Designing a minibinder against Speedy/RINGO cell cycle regulator family member C

A tryptophan, set on a helix among hydrophobic and charged side chains, is the landmark of this site on Speedy/RINGO cell cycle regulator family member C from Boreoeutheria. Facing it is a helical minibinder of 67 residues. Nothing here comes from an experiment: every structure and outcome is computed.

Target sequence: KKEEEEEEEEEEEEEEEEGEKEKEKEKEKEKKKKKKKKKKKKKKKKKKVTPEHLELRALLRLLEHSCLQEFLARDPCFQISDKYLLAMVLVYFRRANLKLSEYTCSNLFLALYLANDMEEDLEEAKCMIFPWALGEGWHSQVADFLRQRDKLWARMGFRALVSRRGCEKVMAMEPSQWAWTREQCPHH

Starting binder: MTKEEIIEELRELIYESKFLIRKYETDIYERIAEGLGNSPIVIKNKKEIKALREIIVKLKEAIKLLE

Modelled complex:
Amino acid sequence: KKEEEEEEEEEEEEEEEEGEKEKEKEKEKEKKKKKKKKKKKKKKKKKKVTPEHLELRALLRLLEHSCLQEFLARDPCFQISDKYLLAMVLVYFRRANLKLSEYTCSNLFLALYLANDMEEDLEEAKCMIFPWALGEGWHSQVADFLRQRDKLWARMGFRALVSRRGCEKVMAMEPSQWAWTREQCPHH
Amino acid sequence: MTKEEIIEELRELIYESKFLIRKYETDIYERIAEGLGNSPIVIKNKKEIKALREIIVKLKEAIKLLE
């Protein structure tokens, strides 16, 4: 213990002799680091698009696909595809670490079904998803669809709850988007 | 136990109830795919889902009273 303290003191004295020269070197190094950080900050500020914006835009492009637009039009009261449920889909895609290439109609329907599982009390309404997700002969495919939903849920670390604030943070990224005008009918 | 701690426990019970509903749902649709959709176990599992949904409604009401 005393020997360790004496060794530290000797090291400090040797550093003091070199320290005046190193102090000027470190000041220049810190100035260069600050300039690099400022340049990186300016470069980031000039970039309008963050990774989170790319994810949102990928979801919106997916939703604008003709097959999904037809589905979304068939939910006129926005019962199973309102703005909160669509925001939850993006949160699920992020929690599952989906690559942008995995932003597909199939994964959207799985995530939307799971979002309806978590937020809606009516079991029958979400079953509207099956014909659109699975096509003709969908009855025989529902078991596999539900197994794939379970895989998505597991991939998310079983974190399917999304707060209202979490959904609103998604919407606030681009608040003028058409998806956020989809408000559920006020009456049930 | 604080009000906030009670609310969090109720939310966890809601989530566990939804997890059980999903498990029953998957089992039901597997049996439907096998042509067994009218079996007694499918009927029983549908009743279990209904009971769990009623429990969730009551848990949500309890949370509202505490907020």
């Amino acid at each position: 213990k005393k020997e360790e303290e004496e060794e530290e003191e000797e090291e400090e004295e040797e550093e003091e002799e070199e320290g005046e020269k190193e102090k000027e070197k470190e000041k220049e190094k810190e100035k260069k680091k600050k300039k690099k950080k400022k340049k990186k900050k300016k470069k980031k500020k000039k970039k309008k698009v963050t990774p989170e914006h790319l994810e949102l835009r990928a979801l919106l492009r997916l939703l604008e696909h003709s097959c999904l637009q037809e589905f979304l039009a068939r939910d006129p009261c926005f019962q199973i595809s309102d703005k909160y449920l669509l925001a939850m889909v993006l949160v699920y895609f992020r929690r599952a670490n989906l690559k942008l290439s995995e932003y597909t109609c199939s994964n959207l329907f799985l995530a939307l079904y799971l979002a309806n599982d978590m937020e809606e009390d009516l079991e029958e309404a979400k079953c509207m998803i099956f014909p659109w997700a699975l096509g003709e002969g969908w009855h025989s495919q529902v078991a596999d669809f539900l197994r794939q939903r379970d895989k998505l849920w597991a991939r998310m670390g079983f974190r399917a709850l999304v707060s209202r604030r979490g959904c609103e943070k998604v919407m606030a990224m681009e608040p003028s988007q058409w998806a956020w005008t989809r408000e559920q009918c006020p009456h049930h | 136990m604080t009000k906030e701690e009670i609310i969090e426990e109720l939310r966890e019970l809601i989530y566990e109830s939804k997890f059980l509903i999903r498990k029953y749902e998957t089992d039901i649709y597997e049996r439907i795919a096998e042509g067994l959709g009218n079996s007694p176990i499918v009927i029983k599992n549908k009743k279990e889902i209904k009971a769990l949904r009623e429990i969730i409604v009551k848990l949500k009401e309890a949370i509202k009273l505490l907020e």

Residues numbered above 100 belong to the target, and lower numbers to the binder unless stated otherwise. The binder's first helix supplies most of the starting interface. Tyr15, Phe19 and Arg22 gather around the landmark, Trp153, while Lys18 lies against Met118. Glu25 sits among Tyr113, Lys126 and Arg149, and Thr26 hydrogen-bonds to Arg149 and Asp150. Farther along, Tyr29 covers a hydrophobic patch and Glu30 pairs with Arg147. The second helix adds salt bridges from Arg53 to Glu123 and from Lys60 to Asp121.

Trial 1. Changing Arg22 to Lys and Glu25 to Lys gives a variant that ranks far lower than the start. Glu25 normally forms salt bridges with Lys126 and Arg149 and a hydrogen bond with Tyr113, so a lysine there would put positive charge between basic neighbours. Repulsion is a plausible cause, but the variant cannot be placed reliably on the target, and the two replacements cannot be judged separately.

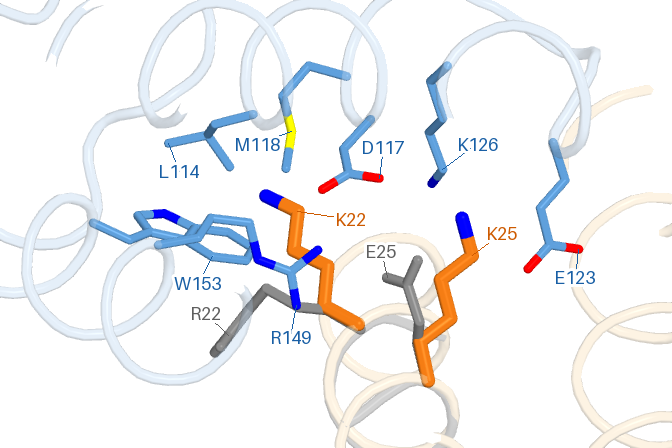
Glu25 to Lys and Arg22 to Lys near Asp117, Lys126, Arg149 and Trp153, with old side chains gray, new ones orange and target residues blue. The close-ups each come from a single predicted structure, whose polar contacts are dashed; the text follows the consensus of the predictions, so the two can differ.

Trial 2. With Glu25 to Asn and Glu30 to Asp, computed binding goes down sharply. No dependable complex emerges, so we have only the old contacts to reason from. Asparagine lacks the charge to pair with Lys126 and Arg149, while aspartate keeps its charge but may be too short to reach Arg147.

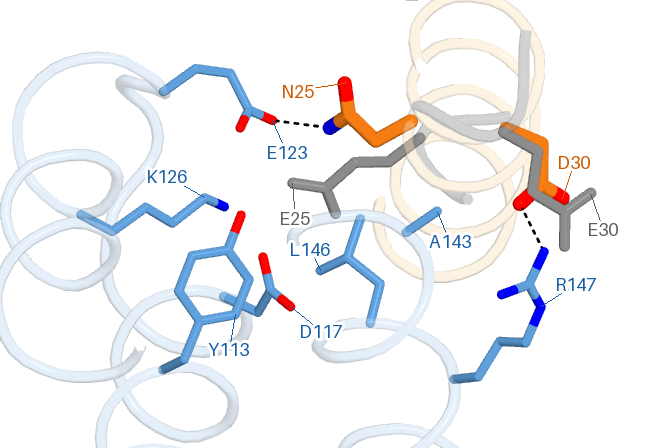
Glu25 to Asn and Glu30 to Asp, with target Tyr113, Lys126 and Arg147.

Trial 3. Pairing Phe19 to Leu with Glu25 to Asn is predicted to weaken binding. The aromatic ring against Trp153 goes, as does the carboxylate at position 25, and the binder's placement is uncertain. Both variants with Asn25 fall behind, which suggests that the charge matters, though neither tests it alone.

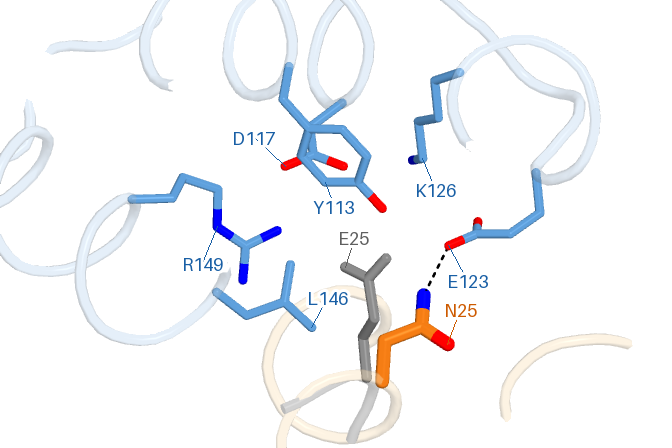
Glu25 to Asn among target Tyr113, Lys126 and Arg149.

Trial 4. Tyr15 to Ala with Arg22 to Lys ranks lower, leaving the start as the best design so far. Tyr15 rests against Met118, Trp153 and Leu161, and hydrogen-bonds to Trp153 and the Phe158 backbone. A methyl group could replace little of that, although the lysine may also contribute and there is no trustworthy model to inspect.

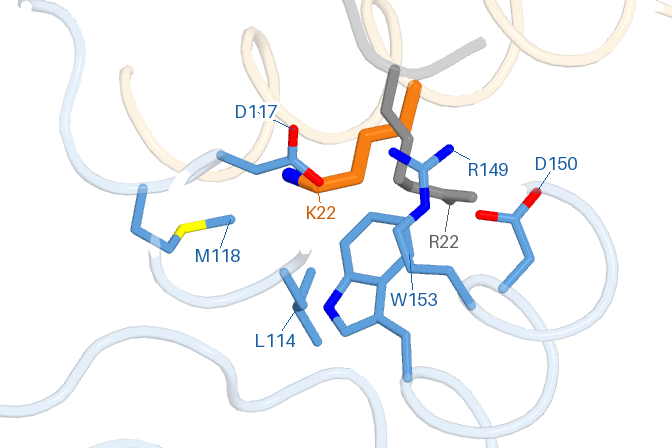
Arg22 to Lys beside target Asp117, Arg149 and Trp153.

Trial 5. Tyr29 to Trp and Leu36 to Lys together rank far higher, and both are carried forward. The indole keeps the tyrosine's contacts with Phe130, Val142, Ala143 and Leu146, and extends to Trp138 and His139. Ala33 now meets Ser140, while Thr26 loses its hydrogen bonds. Fuller coverage of the hydrophobic patch is a reasonable explanation, since neither residue at loop position 36 holds a contact with the target, but an indirect effect of Lys36 remains possible.

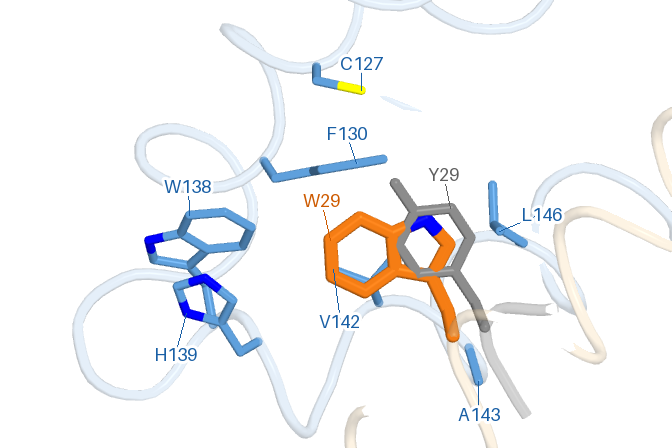
Tyr29 to Trp against target Phe130, Trp138, His139, Val142 and Leu146.

Trial 6. On changing Arg22 to Met and Thr26 to Arg, computed binding goes up, and both join the best design so far. Where Arg22 leaned only on Trp153, methionine fits among Leu114, Asp117, Arg149 and Trp153, its backbone hydrogen-bonding to Arg149. Thr26 merely grazed the surface, whereas arginine lies along Leu146 and Arg147 and forms a salt bridge with Asp150. These gains appear to outweigh the like charge of Arg147 and some lost contacts at Tyr15 and Phe19.

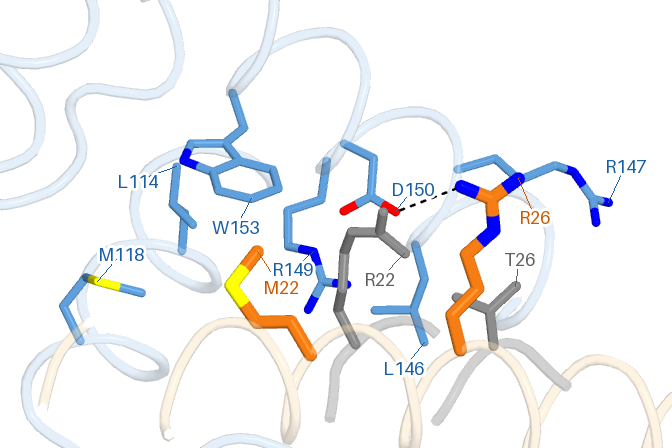
Arg22 to Met and Thr26 to Arg, with target Leu114, Arg147, Asp150 and Trp153.

Trial 7. Phe19 to His plus Ile49 to Val leaves computed binding essentially unchanged, and neither is kept. Histidine rests on Trp153 as phenylalanine did, valine gives up only a marginal contact with Glu123, and Arg53 gains a hydrogen bond to the Asp121 backbone. Position 19 seems not to need phenylalanine in particular.

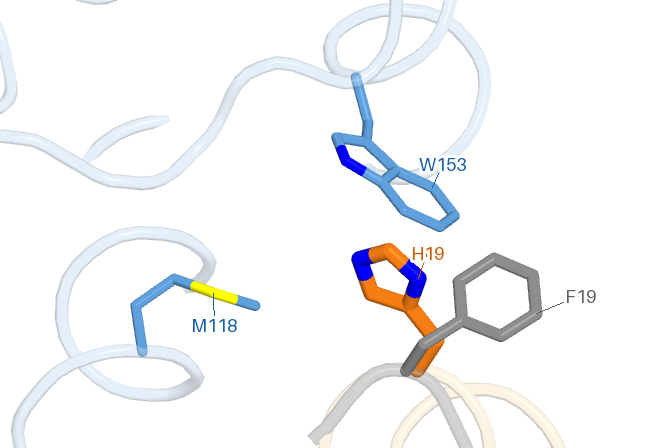
Phe19 to His beside target Met118 and Trp153.

Trial 8. The variant with Phe19 to Tyr and Met22 to Arg ranks lower. Tyrosine preserves the ring contact with Trp153, and Tyr15 regains its own. Arg22 still reaches Leu114, Asp117 and Arg149, but it leaves Trp153 and brings positive charge close to Arg149. That suggests a neutral side chain suits this spot better, although Tyr19 may share the cost.

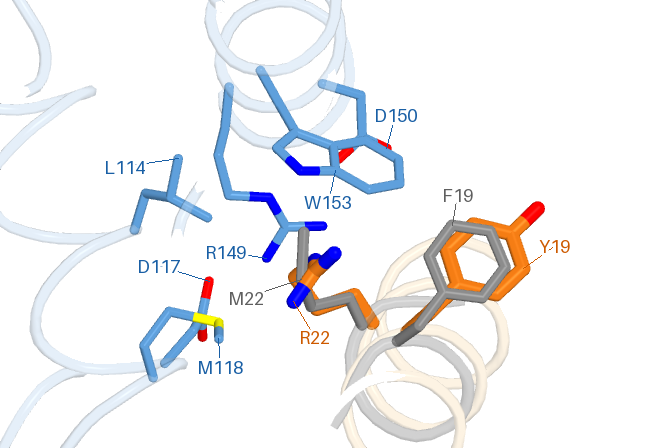
Met22 to Arg and Phe19 to Tyr near target Leu114, Arg149 and Trp153.

Trial 9. Phe19 to Gly with Asp27 to Tyr is predicted to strengthen binding, and both are retained. Glycine hardly reaches Trp153, and position 27 has no persistent target contact before or after. The gains appear at Tyr15, which settles against Trp153 and Ala160 and recovers a hydrogen bond to the Ala160 backbone. The charge of Arg26 also no longer crowds Arg147. Removing the phenyl ring may give Tyr15 room, but neither replacement is tested alone.

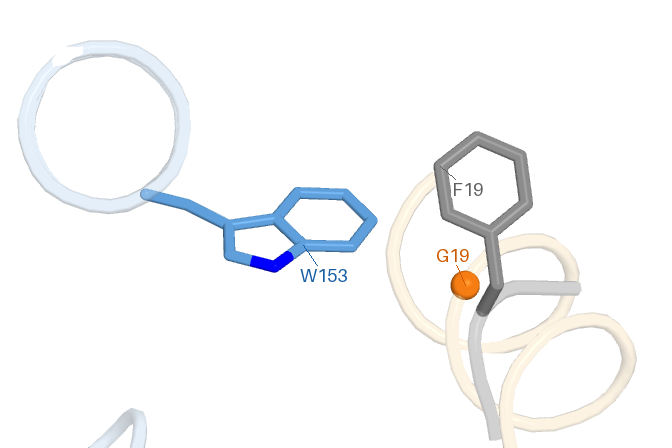
Phe19 to Gly opposite target Trp153.

Trial 10. Lys18 to Tyr and Glu30 to Tyr bring computed binding down. Tyr18 keeps the lysine's packing and backbone hydrogen bond with Met118 and also reaches Trp153, while Tyr30 trades the Arg147 salt bridge for a glancing contact with Ala143. Despite some added packing elsewhere, Tyr15 loses touch with Met118 and gives up its hydrogen bonds to Trp153 and Phe158. Crowding of Tyr15 and the missing salt bridge could both contribute.

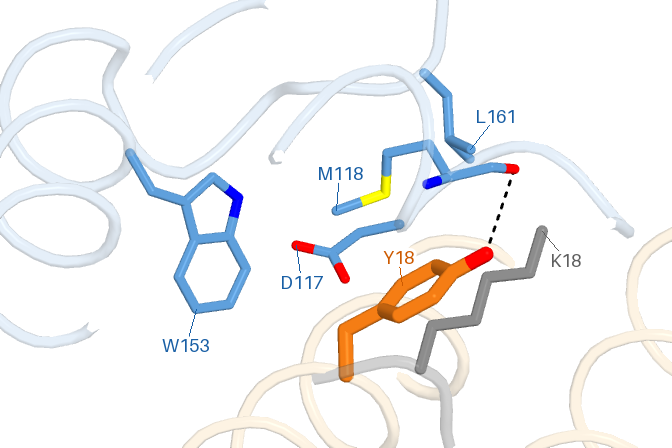
Lys18 to Tyr near target Met118, Trp153 and Leu161.

Trial 11. Met22 to Arg combined with Trp29 to Glu ranks far lower. No convincing bound arrangement is found, but the old contacts suggest why. Glutamate would put a charge on the hydrophobic patch that the indole covered, and arginine would return positive charge to the neighbourhood of Arg149.

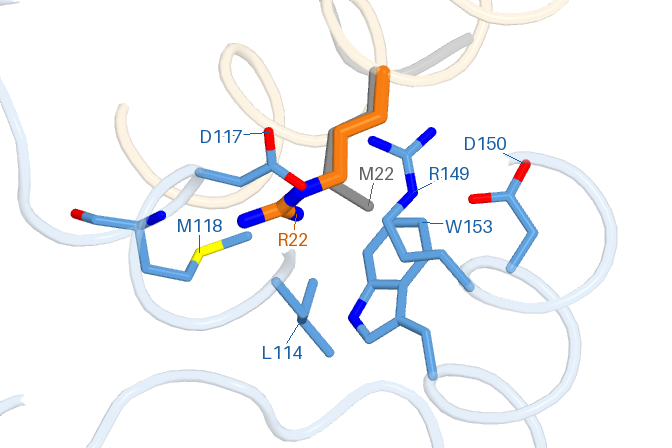
Met22 to Arg among target Leu114, Asp117, Arg149 and Trp153.

Trial 12. Changing Lys18 to Arg and Met22 to Leu is predicted to weaken binding. Arg18 keeps the Met118 contacts and even adds a salt bridge to Asp121. Leucine picks up Met118 but loses Leu114, Tyr15 no longer packs against Trp153, and like charges approach at Glu25 with Glu123 and Arg26 with Arg147. The branched leucine may fit less well than the longer, flexible methionine, though Arg18 could also shift the helix.

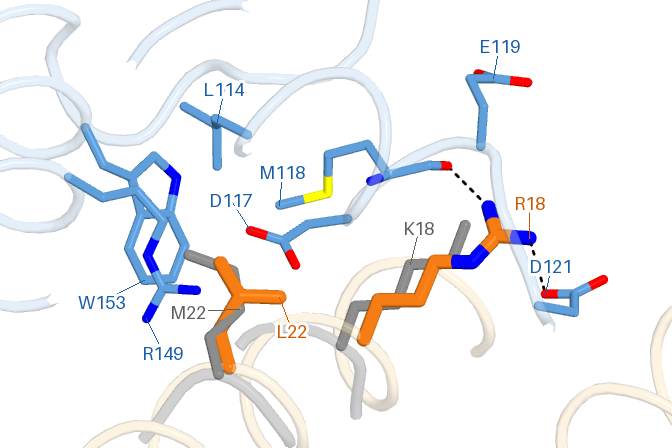
Met22 to Leu and Lys18 to Arg, with target Leu114, Met118, Asp121 and Trp153.

Trial 13. After Glu25 to Leu and Glu30 to Asp, computed binding falls steeply. The binder has no well-defined position on the target. Leucine might preserve the packing against Tyr113 and Leu146, but it cannot supply the glutamate's hydrogen bond or salt bridges, and the shorter Asp30 may compound the loss.

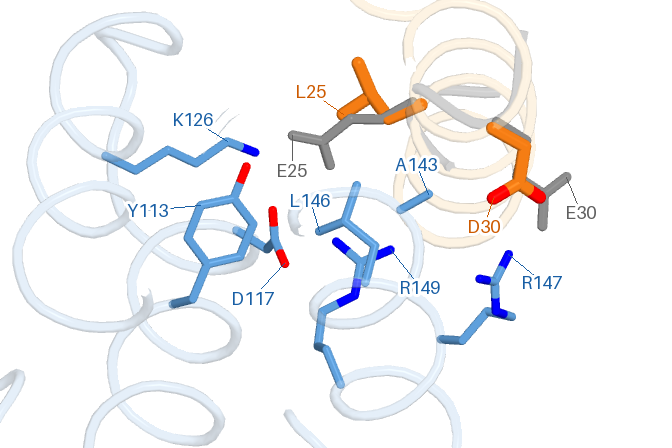
Glu25 to Leu and Glu30 to Asp near target Tyr113, Lys126, Arg147 and Arg149.

Trial 14. Glu25 to Tyr together with Lys60 to Pro ranks far lower. Tyrosine puts a bulky neutral ring where a carboxylate joined Lys126 and Arg149. Proline cannot pair with Asp121 and, lacking a backbone amide hydrogen, may distort the second helix. Either could be costly, and the modelled complex is too uncertain to distinguish them.

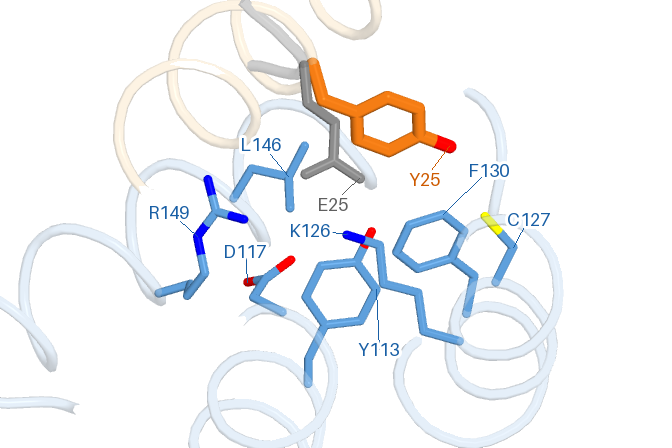
Glu25 to Tyr among target Tyr113, Lys126, Phe130 and Arg149.

Trial 15. Met22 to Tyr and Glu25 to Tyr are predicted to weaken binding greatly. The original residues sit about a helical turn apart, and both contact Arg149. Rigid rings may overfill that space while also removing the negative charge, but no reliable structure is available to check this.

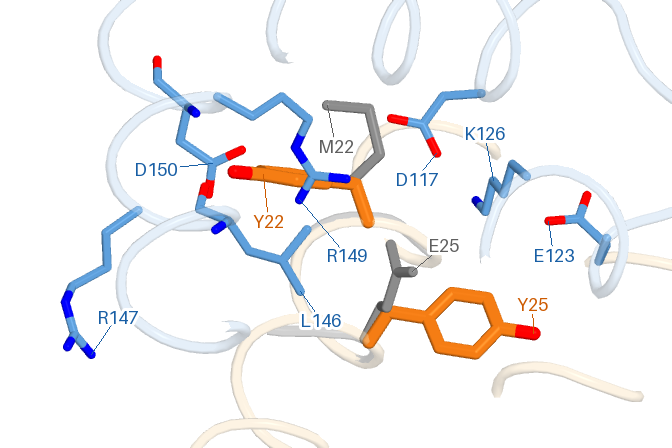
Met22 to Tyr and Glu25 to Tyr, with target Asp117, Lys126, Leu146 and Arg149.

Trial 16. With Glu30 to Met and Arg53 to Glu, the design ranks lower. Methionine only brushes Ala143 and Arg147, so the salt bridge there disappears. Position 53, formerly paired with Glu123, now presents a like charge to it. Poorer charge matching on both helices is the likely explanation.

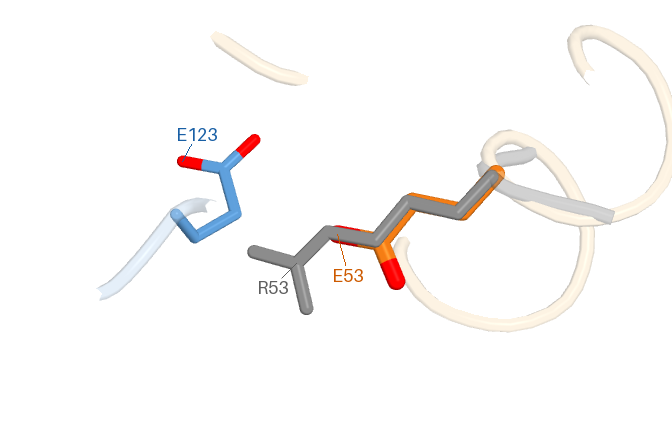
Arg53 to Glu opposite target Glu123.

Trial 17. Tyr15 to Arg and Glu25 to Lys send computed binding down a long way. The binder sits differently: Arg15 has none of the tyrosine's contacts and just skims the target's Glu9, while Lys25 pairs with Asp117 and lies against Trp153. The new salt bridge apparently does little to replace the networks lost at both positions.

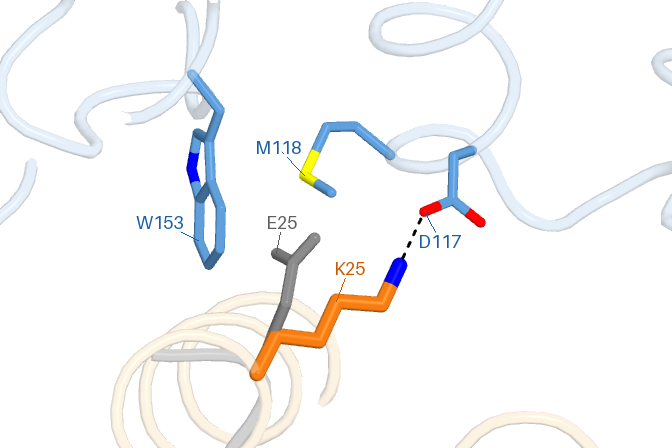
Glu25 to Lys with target Asp117, Met118 and Trp153.

Trial 18. Tyr15 to Phe alongside Glu30 to Gln ranks lower. Phenylalanine still contacts Met118, Trp153 and Leu161, but loses the packing against Ala160 and the hydrogen bonds to Trp153 and the Phe158 and Ala160 backbones. Glutamine forfeits the Arg147 salt bridge. Met22 and Trp29 gain some packing, so the decline probably reflects the missing hydroxyl, the missing charge, or both.

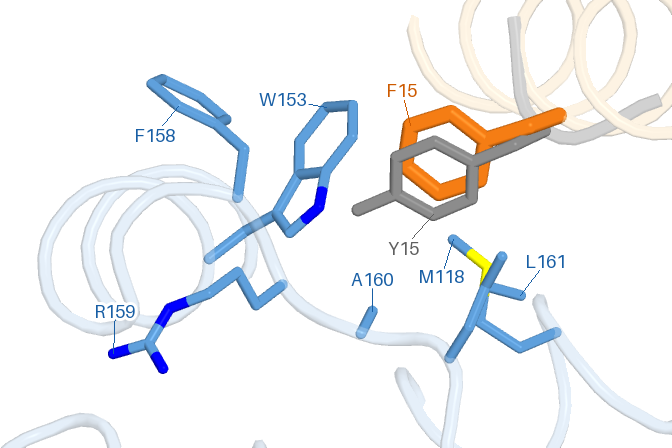
Tyr15 to Phe beside target Trp153, Phe158, Ala160 and Leu161.

The best design overall is the one from trial 9. It carries Phe19 to Gly, Arg22 to Met, Thr26 to Arg, Asp27 to Tyr, Tyr29 to Trp and Leu36 to Lys. It ranks far higher than the start, and its interface is predicted with confidence.

Final binder: MTKEEIIEELRELIYESKGLIMKYERYIWERIAEGKGNSPIVIKNKKEIKALREIIVKLKEAIKLLE

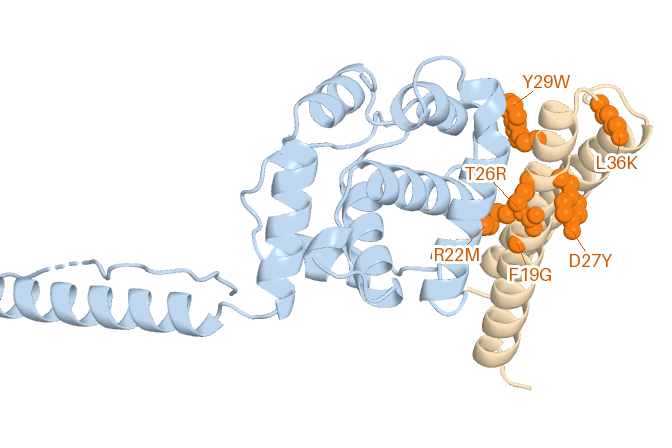
The whole final complex, with the target pale blue, the binder pale orange and side chains that differ from the start as orange spheres.

The predictions favor a helix that lays hydrophobic side chains along this site with matching charges between them. At position 15 they favor tyrosine, whose ring lies against Met118, Trp153 and Leu161 while its hydroxyl reaches the backbone of the target's loop. Position 22 suits a flexible, neutral methionine between Leu114 and Trp153, and position 29 a broad tryptophan over Phe130, Val142 and Leu146. Position 19 can be as small as glycine, which may leave room for Tyr15.

Among the charged positions, the favored design keeps Glu25 against Tyr113, Lys126 and Arg149; every variant that replaces it ranks lower, usually by a wide margin. Arg26 pairs with Asp150, Glu30 with Arg147, Arg53 with Glu123 and Lys60 with Asp121, while Lys18 holds the Met118 backbone. The predictions argue against removing or shortening the acids at 25 and 30, placing positive charge near Arg149 or negative charge at 29 or 53, losing the Tyr15 hydroxyl, and adding bulk at 18. Because the replacements all come in pairs, each of these single-position preferences is an inference from the outcomes and modelled contacts together.